# Substitutions in a minibinder against the IS3 family transposase ISWsu1

A tryptophan in a loop is the most distinctive residue of this site on the bacterial IS3 family transposase ISWsu1. An aspartate follows it, and a second loop nearby presents a tyrosine, a valine and an arginine. All structures and binding effects described here were computed, not measured.

Target sequence: MKQEHSISERQACESVGLARSTAQYRKTPPDDTPIIQALEQLTQKHPAIGVWQCHHRMRLMGHQWNFKRVYRVYTGLGLNIRRRAKKRLPARVKQALFRPEGPDQVYSIDFMHDSLWDGRTYRLLNVIDDYNREVLAIEVDTSLPALRVIRVLERIKAVRPLPKMIRVDNGPEFISAKLDHWCREHGITLTYIQPGKPTQNAYIERLNGSIRRELLSAYVFRTLSEVREKADEWMTDYNHHRPHKALGYWPPAPIQP

Starting binder, 63 residues: NLEDERVVIEGLEVAKIARLRPGVDMDVANRAFKYSRQLARSTDPAEKERLKAIIRDLMARLQ

In the starting model, binder residues E5, V8, I9 and L12 on helix 1, with R37 and A40 on helix 2, gathered around that tryptophan, target W117. Binder K16 hydrogen-bonded to the backbone of target L216 and Y219. Each variant was made from, and compared with, the best design up to that point, called the parent sequence.

## V8Y/P22W

Carrying V8Y/P22W, the binder was predicted to interact with the target far more weakly than the parent sequence did. Binder V8 had rested against target W117, and P22, in a loop, against target N80 and I81. The variant could not be placed reliably. The large rings may have crowded the interface, or the loop may have needed proline's rigidity, but neither substitution was tested alone.

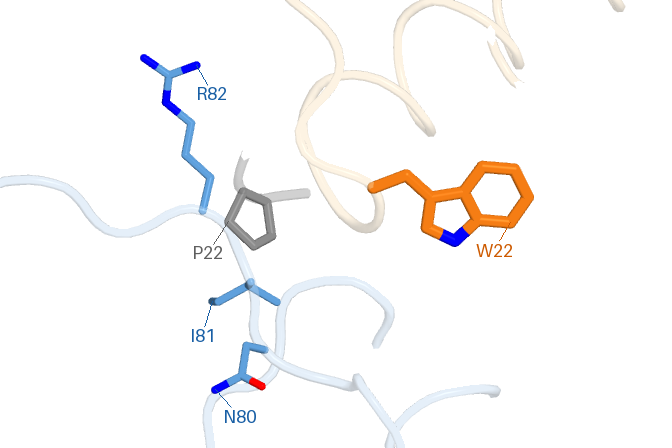
P22W, laid onto the parent pose near target N80, I81 and R82, with the old side chain gray, the new one orange and target residues blue. Here and below, any dashes link polar atoms that lie close in one sampled model; the text counts only contacts that most of the models share.

## R37Q

Variant R37Q brought a loss in predicted affinity. On helix 2, R37 had lain against target W117 and hydrogen-bonded to the backbone of target L116 and W117. Glutamine is shorter and uncharged, but without a dependable model of the complex, the cause remained open.

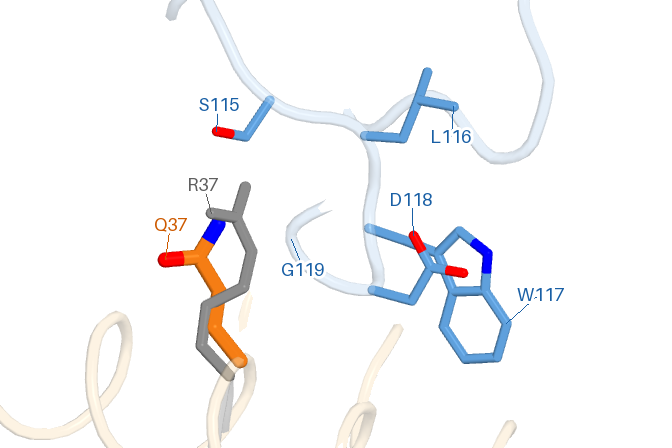
R37Q beside target L116, W117 and D118.

## E13I/L20W

With E13I/L20W, computed binding came out weaker than for the parent sequence. On helix 1, E13 had touched target V220, while L20 had met target A48 and shared a backbone hydrogen bond with target R82. No clear binding mode emerged. The tryptophan may have been too bulky, though its effect could not be separated from the isoleucine's.

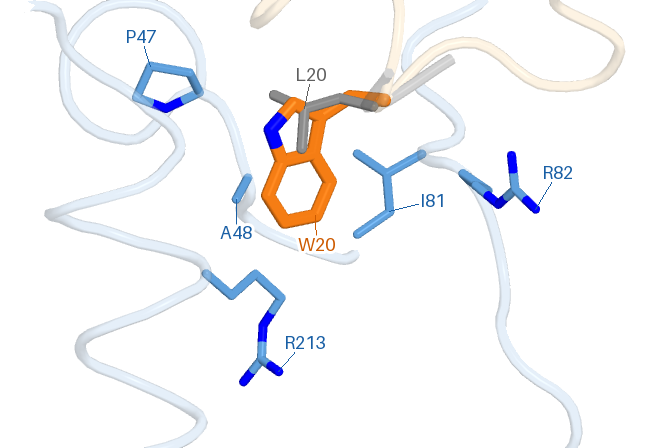
L20W, laid onto the parent pose near target A48, R82 and R213.

## E5Y

The binder carrying E5Y formed a far weaker predicted interaction than the parent sequence. E5, early in helix 1, had packed against target W117, and the variant's placement was uncertain. Tyrosine can stack with tryptophan, but here the added bulk or lost negative charge may have mattered more.

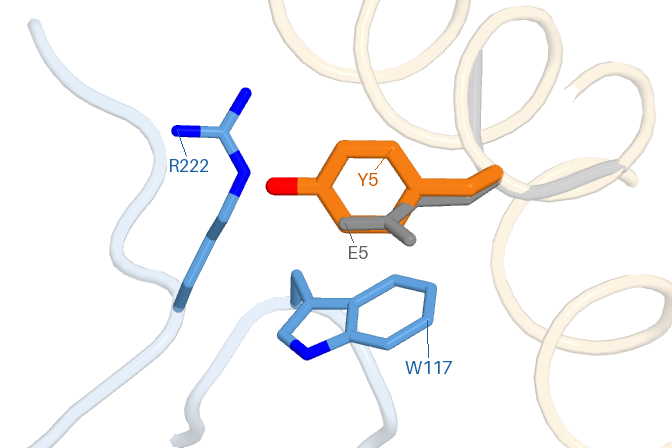
E5Y, laid onto the parent pose near target W117 and R222.

## I17Q/R37H

Variant I17Q/R37H produced a large gain in predicted affinity and became the parent sequence. On helix 1, I17 had made no steady target contact, whereas Q17 hydrogen-bonded to the backbone of target S217, which a hydrocarbon side chain cannot do. Binder H37 gave up the arginine's contacts with target L116 and W117 and set its compact ring against target D118 and G119.

The whole binder also shifted. Its I9 moved from target W117 and R222 to V220, its E13 drew away from target V220, and its L20 reached target S217. Binder R19 approached the like charge of target R212, normally an unfavorable pairing. The gain may have reflected a better overall fit and could not be assigned to either substitution alone.

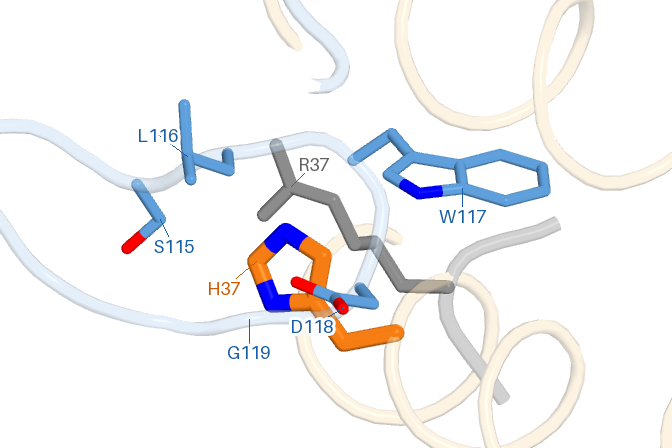
R37H beside target W117, D118 and G119.

## F33Q

With F33Q, modelled binding came out far weaker than for the new parent sequence. Neither side chain at this helix 2 position touched the target steadily, so direct contacts did not explain the result. The binder shifted, separating its I9 from target V220 and its R19 from target R212. Phenylalanine may have supported the binder's own helix packing.

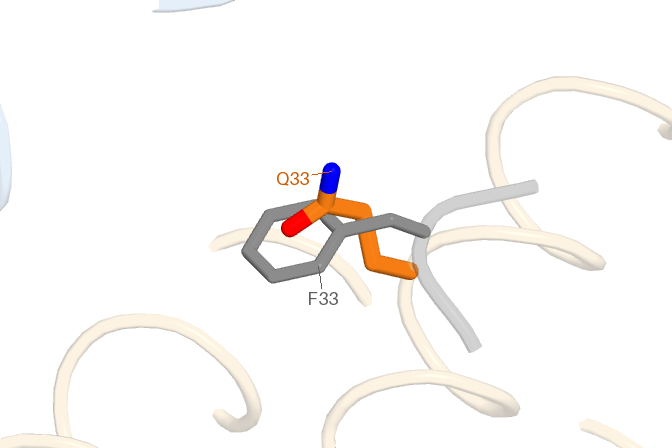
F33Q, with no target residue close enough to be drawn.

## E5A/V8I

Carrying E5A/V8I, the binder was expected to hold the target far more weakly than the parent sequence did. Both original helix 1 residues had leaned on target W117, and the variant found no convincing pose. Alanine removed reach and charge while isoleucine added bulk, and either could have spoiled the fit.

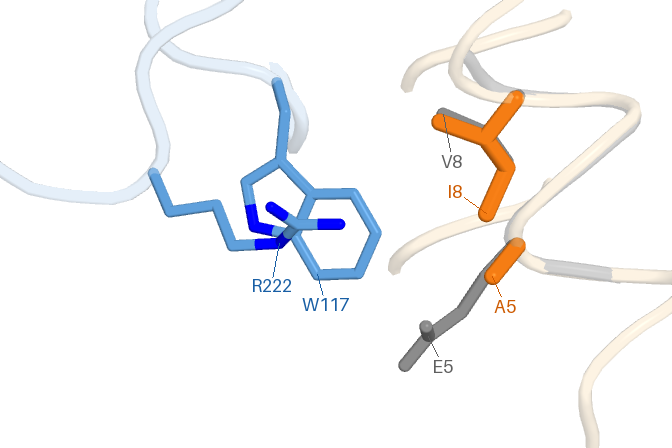
E5A/V8I, laid onto the parent pose near target W117 and R222.

## E5S

Variant E5S showed a large loss in predicted affinity. Serine replaced the glutamate that had lain against target W117, and the complex could no longer be modelled with confidence. Since a small polar residue and a large aromatic one both fared badly, glutamate's particular length or charge probably mattered.

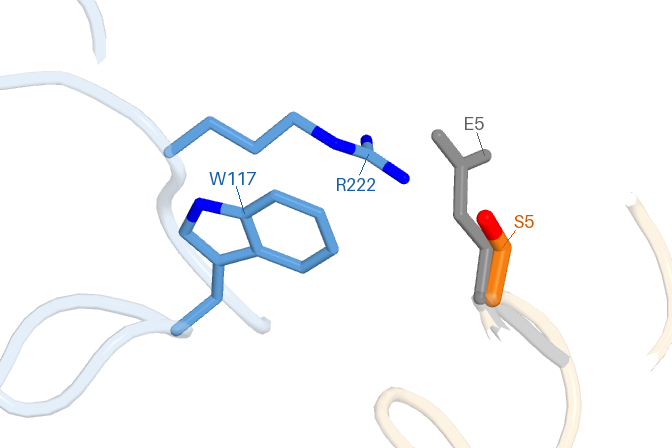
E5S, laid onto the parent pose near target W117 and R222.

## A40L

With A40L, predicted binding fell far below that of the parent sequence. The methyl group of A40, on helix 2, had nestled against target W117 and D118. No reliable pose showed where leucine went, but so close an approach probably left little room for it.

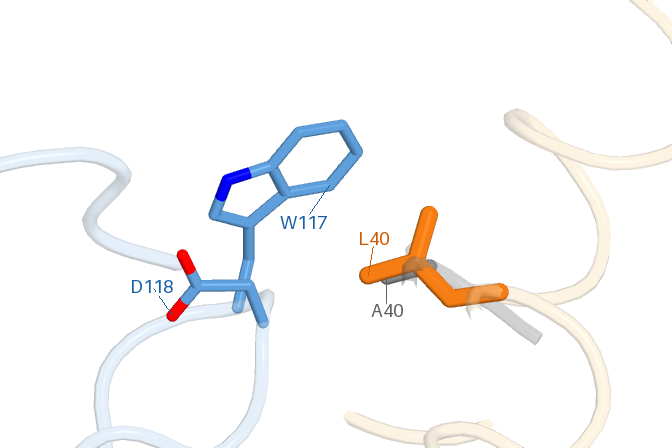
A40L beside target W117 and D118.

## E5L/S36F

The binder carrying E5L/S36F made a far weaker computed interaction than the parent sequence. Binder E5 had packed against target W117, which S36 on helix 2 had only grazed. Adding hydrophobic surface around the tryptophan yielded no well-defined complex. Losing glutamate could have been enough, given E5S, so the phenylalanine's effect remained unknown.

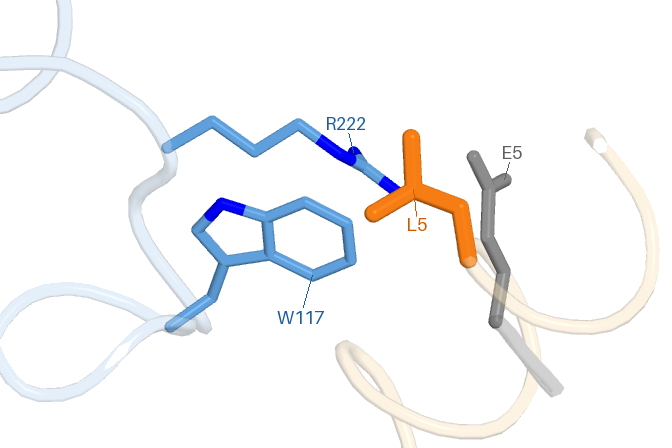
E5L, laid onto the parent pose near target W117 and R222.

## H37Y/R41N

Variant H37Y/R41N led to a large drop in predicted affinity. On helix 2, H37 had covered target D118 and G119, while R41 had lain along target D118 and hydrogen-bonded to its backbone. The new contacts were uncertain. Tyrosine may have been too large, asparagine too short, or both.

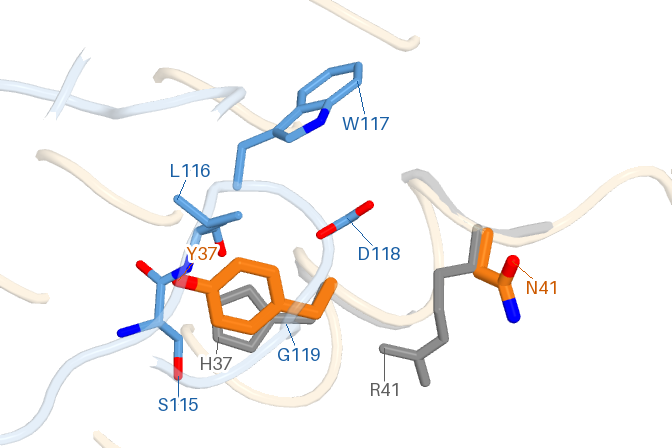
H37Y/R41N, laid onto the parent pose near target W117, D118 and G119.

## R41Y

With R41Y, computed binding came out far weaker than for the parent sequence. The substitution removed the arginine that had bonded to the backbone of target D118, and left the pose unresolved. A rigid, neutral ring probably could not replace a flexible, positive hydrogen-bond donor beside an acidic residue.

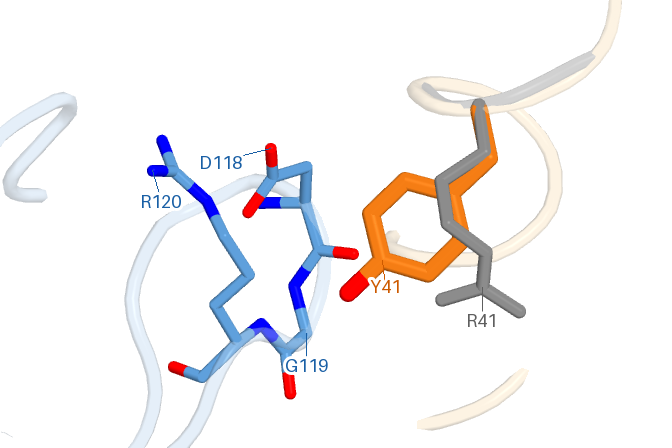
R41Y, laid onto the parent pose near target D118, G119 and R120.

## R41K

Carrying R41K, the binder was predicted to engage the target far more weakly than the parent sequence did. Lysine kept the positive charge, yet gave no trustworthy pose. This suggested that the contact with target D118 depended on arginine's longer reach or its flat guanidinium group.

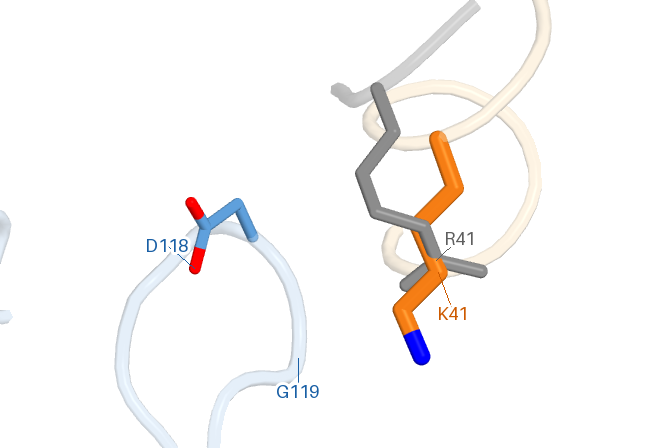
R41K beside target D118 and G119.

## L12G/R41N

Variant L12G/R41N suffered a large loss in predicted affinity. On helix 1, L12 had bridged target W117 and V220. Glycine offers no side chain for that role and tends to destabilize helices, while R41N again removed the arginine at target D118. The binder had no settled position, and the loss could not be divided between the substitutions.

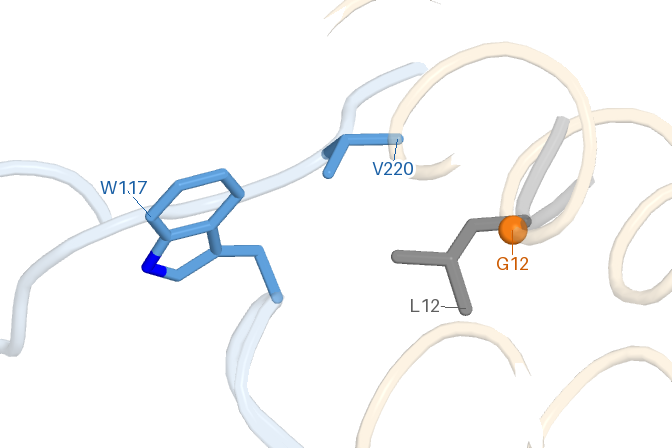
L12G, laid onto the parent pose near target W117 and V220.

## L12K/A40S

With L12K/A40S, modelled binding was far weaker than for the parent sequence. Lysine brought a charge where leucine had met target W117 and V220, and serine a hydroxyl where alanine had met target W117 and D118. Burying polar groups is costly and may explain the loss, though no firm pose showed which substitution was responsible.

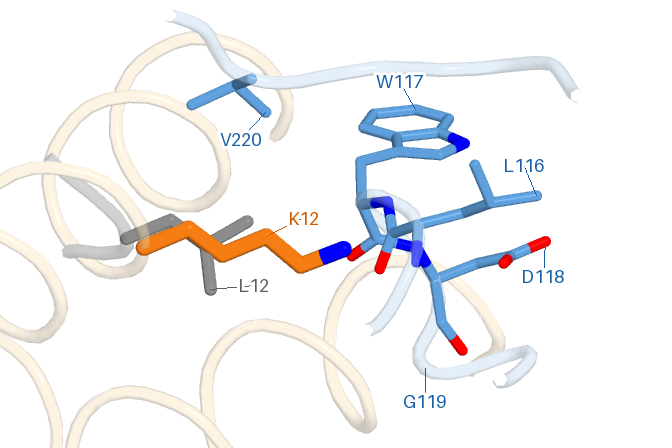
L12K, laid onto the parent pose near target L116, W117 and V220.

## E13L

Carrying E13L, the binder formed a far stronger predicted interaction than the parent sequence and took its place. On helix 1, E13 had only brushed target V220, whereas L13 packed against both Y219 and V220 of the target. Leucine probably suited these largely nonpolar side chains better than a carboxylate did. The gain came even though binder Q17 lost its hydrogen bond to target S217.

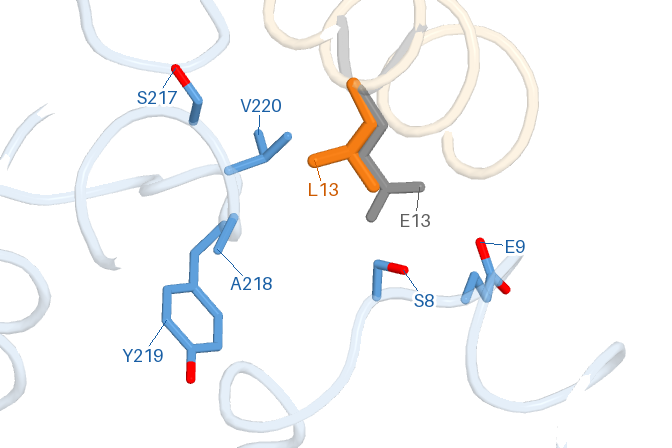
E13L near target Y219 and V220, with the previous binder laid onto the new pose.

## L20T

Variant L20T gave a large loss in predicted affinity. In the parent sequence, which now included L13, binder L20 rested against target R213, but T20 merely skimmed target S217. Threonine's short, branched side chain probably could not span the gap, and it is also less favorable in a helix.

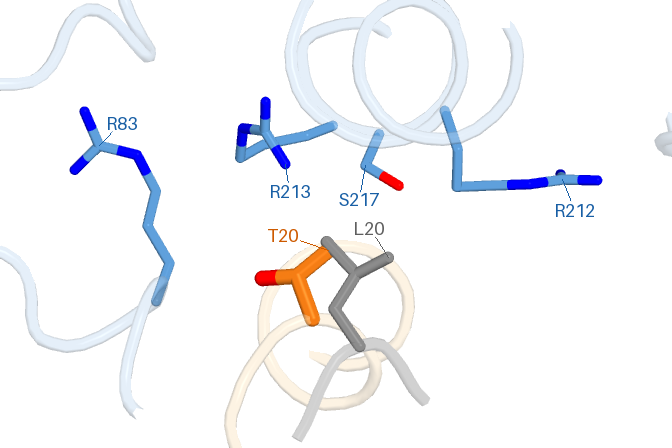
L20T near target R212, R213 and S217.

## L13M

With L13M, predicted binding came out about equal to that of the parent sequence, which was retained. Binder M13 kept the packing against target Y219 and V220 and also reached target A218, while binder Q17 regained its hydrogen bond to the backbone of target S217. The extra contacts brought no clear benefit, perhaps because flexible methionine costs more to hold in place.

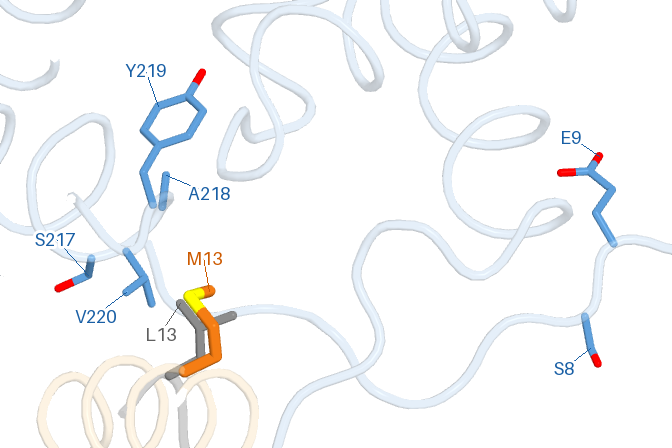
L13M beside target A218, Y219 and V220.

## The resulting design: E13L/I17Q/R37H

The best design overall carried E13L/I17Q/R37H. Its interface was modelled with confidence, and it was predicted to bind far more strongly than the starting binder.

Final sequence: NLEDERVVIEGLLVAKQARLRPGVDMDVANRAFKYSHQLARSTDPAEKERLKAIIRDLMARLQ

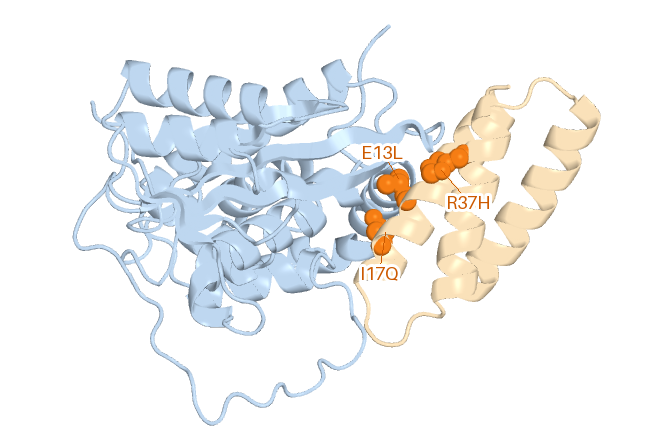
The whole final complex, with the target pale blue, the binder pale orange and the side chains changed by E13L/I17Q/R37H as orange spheres.

## What this target wants from a binder

On binder helix 1, the predictions favored medium-sized hydrophobic side chains: leucine at 12 against target W117 and V220, leucine or methionine at 13 against target Y219 and V220, and leucine at 20 against target R213. They also favored glutamate at 5, which formed a salt bridge with target R222 in the final model. Binder K16, never varied, paired with target D114 and hydrogen-bonded to the backbone of target L216 and Y219.

On helix 2, they favored a close fit around target D118, with histidine at 37, a small alanine at 40, and arginine at 41 bonding to the target backbone. Binder H37 was introduced only together with Q17, so the evidence supported the pair. Binder F33 was worth keeping despite its lack of steady target contact.

The predictions argued against replacing binder E5, enlarging A40, shortening L20 to threonine, or exchanging R41 even for lysine. Glycine or lysine at 12 and added aromatic bulk at 8, 20, 22, 36 or 37 also appeared in poorer variants, although always alongside a second substitution.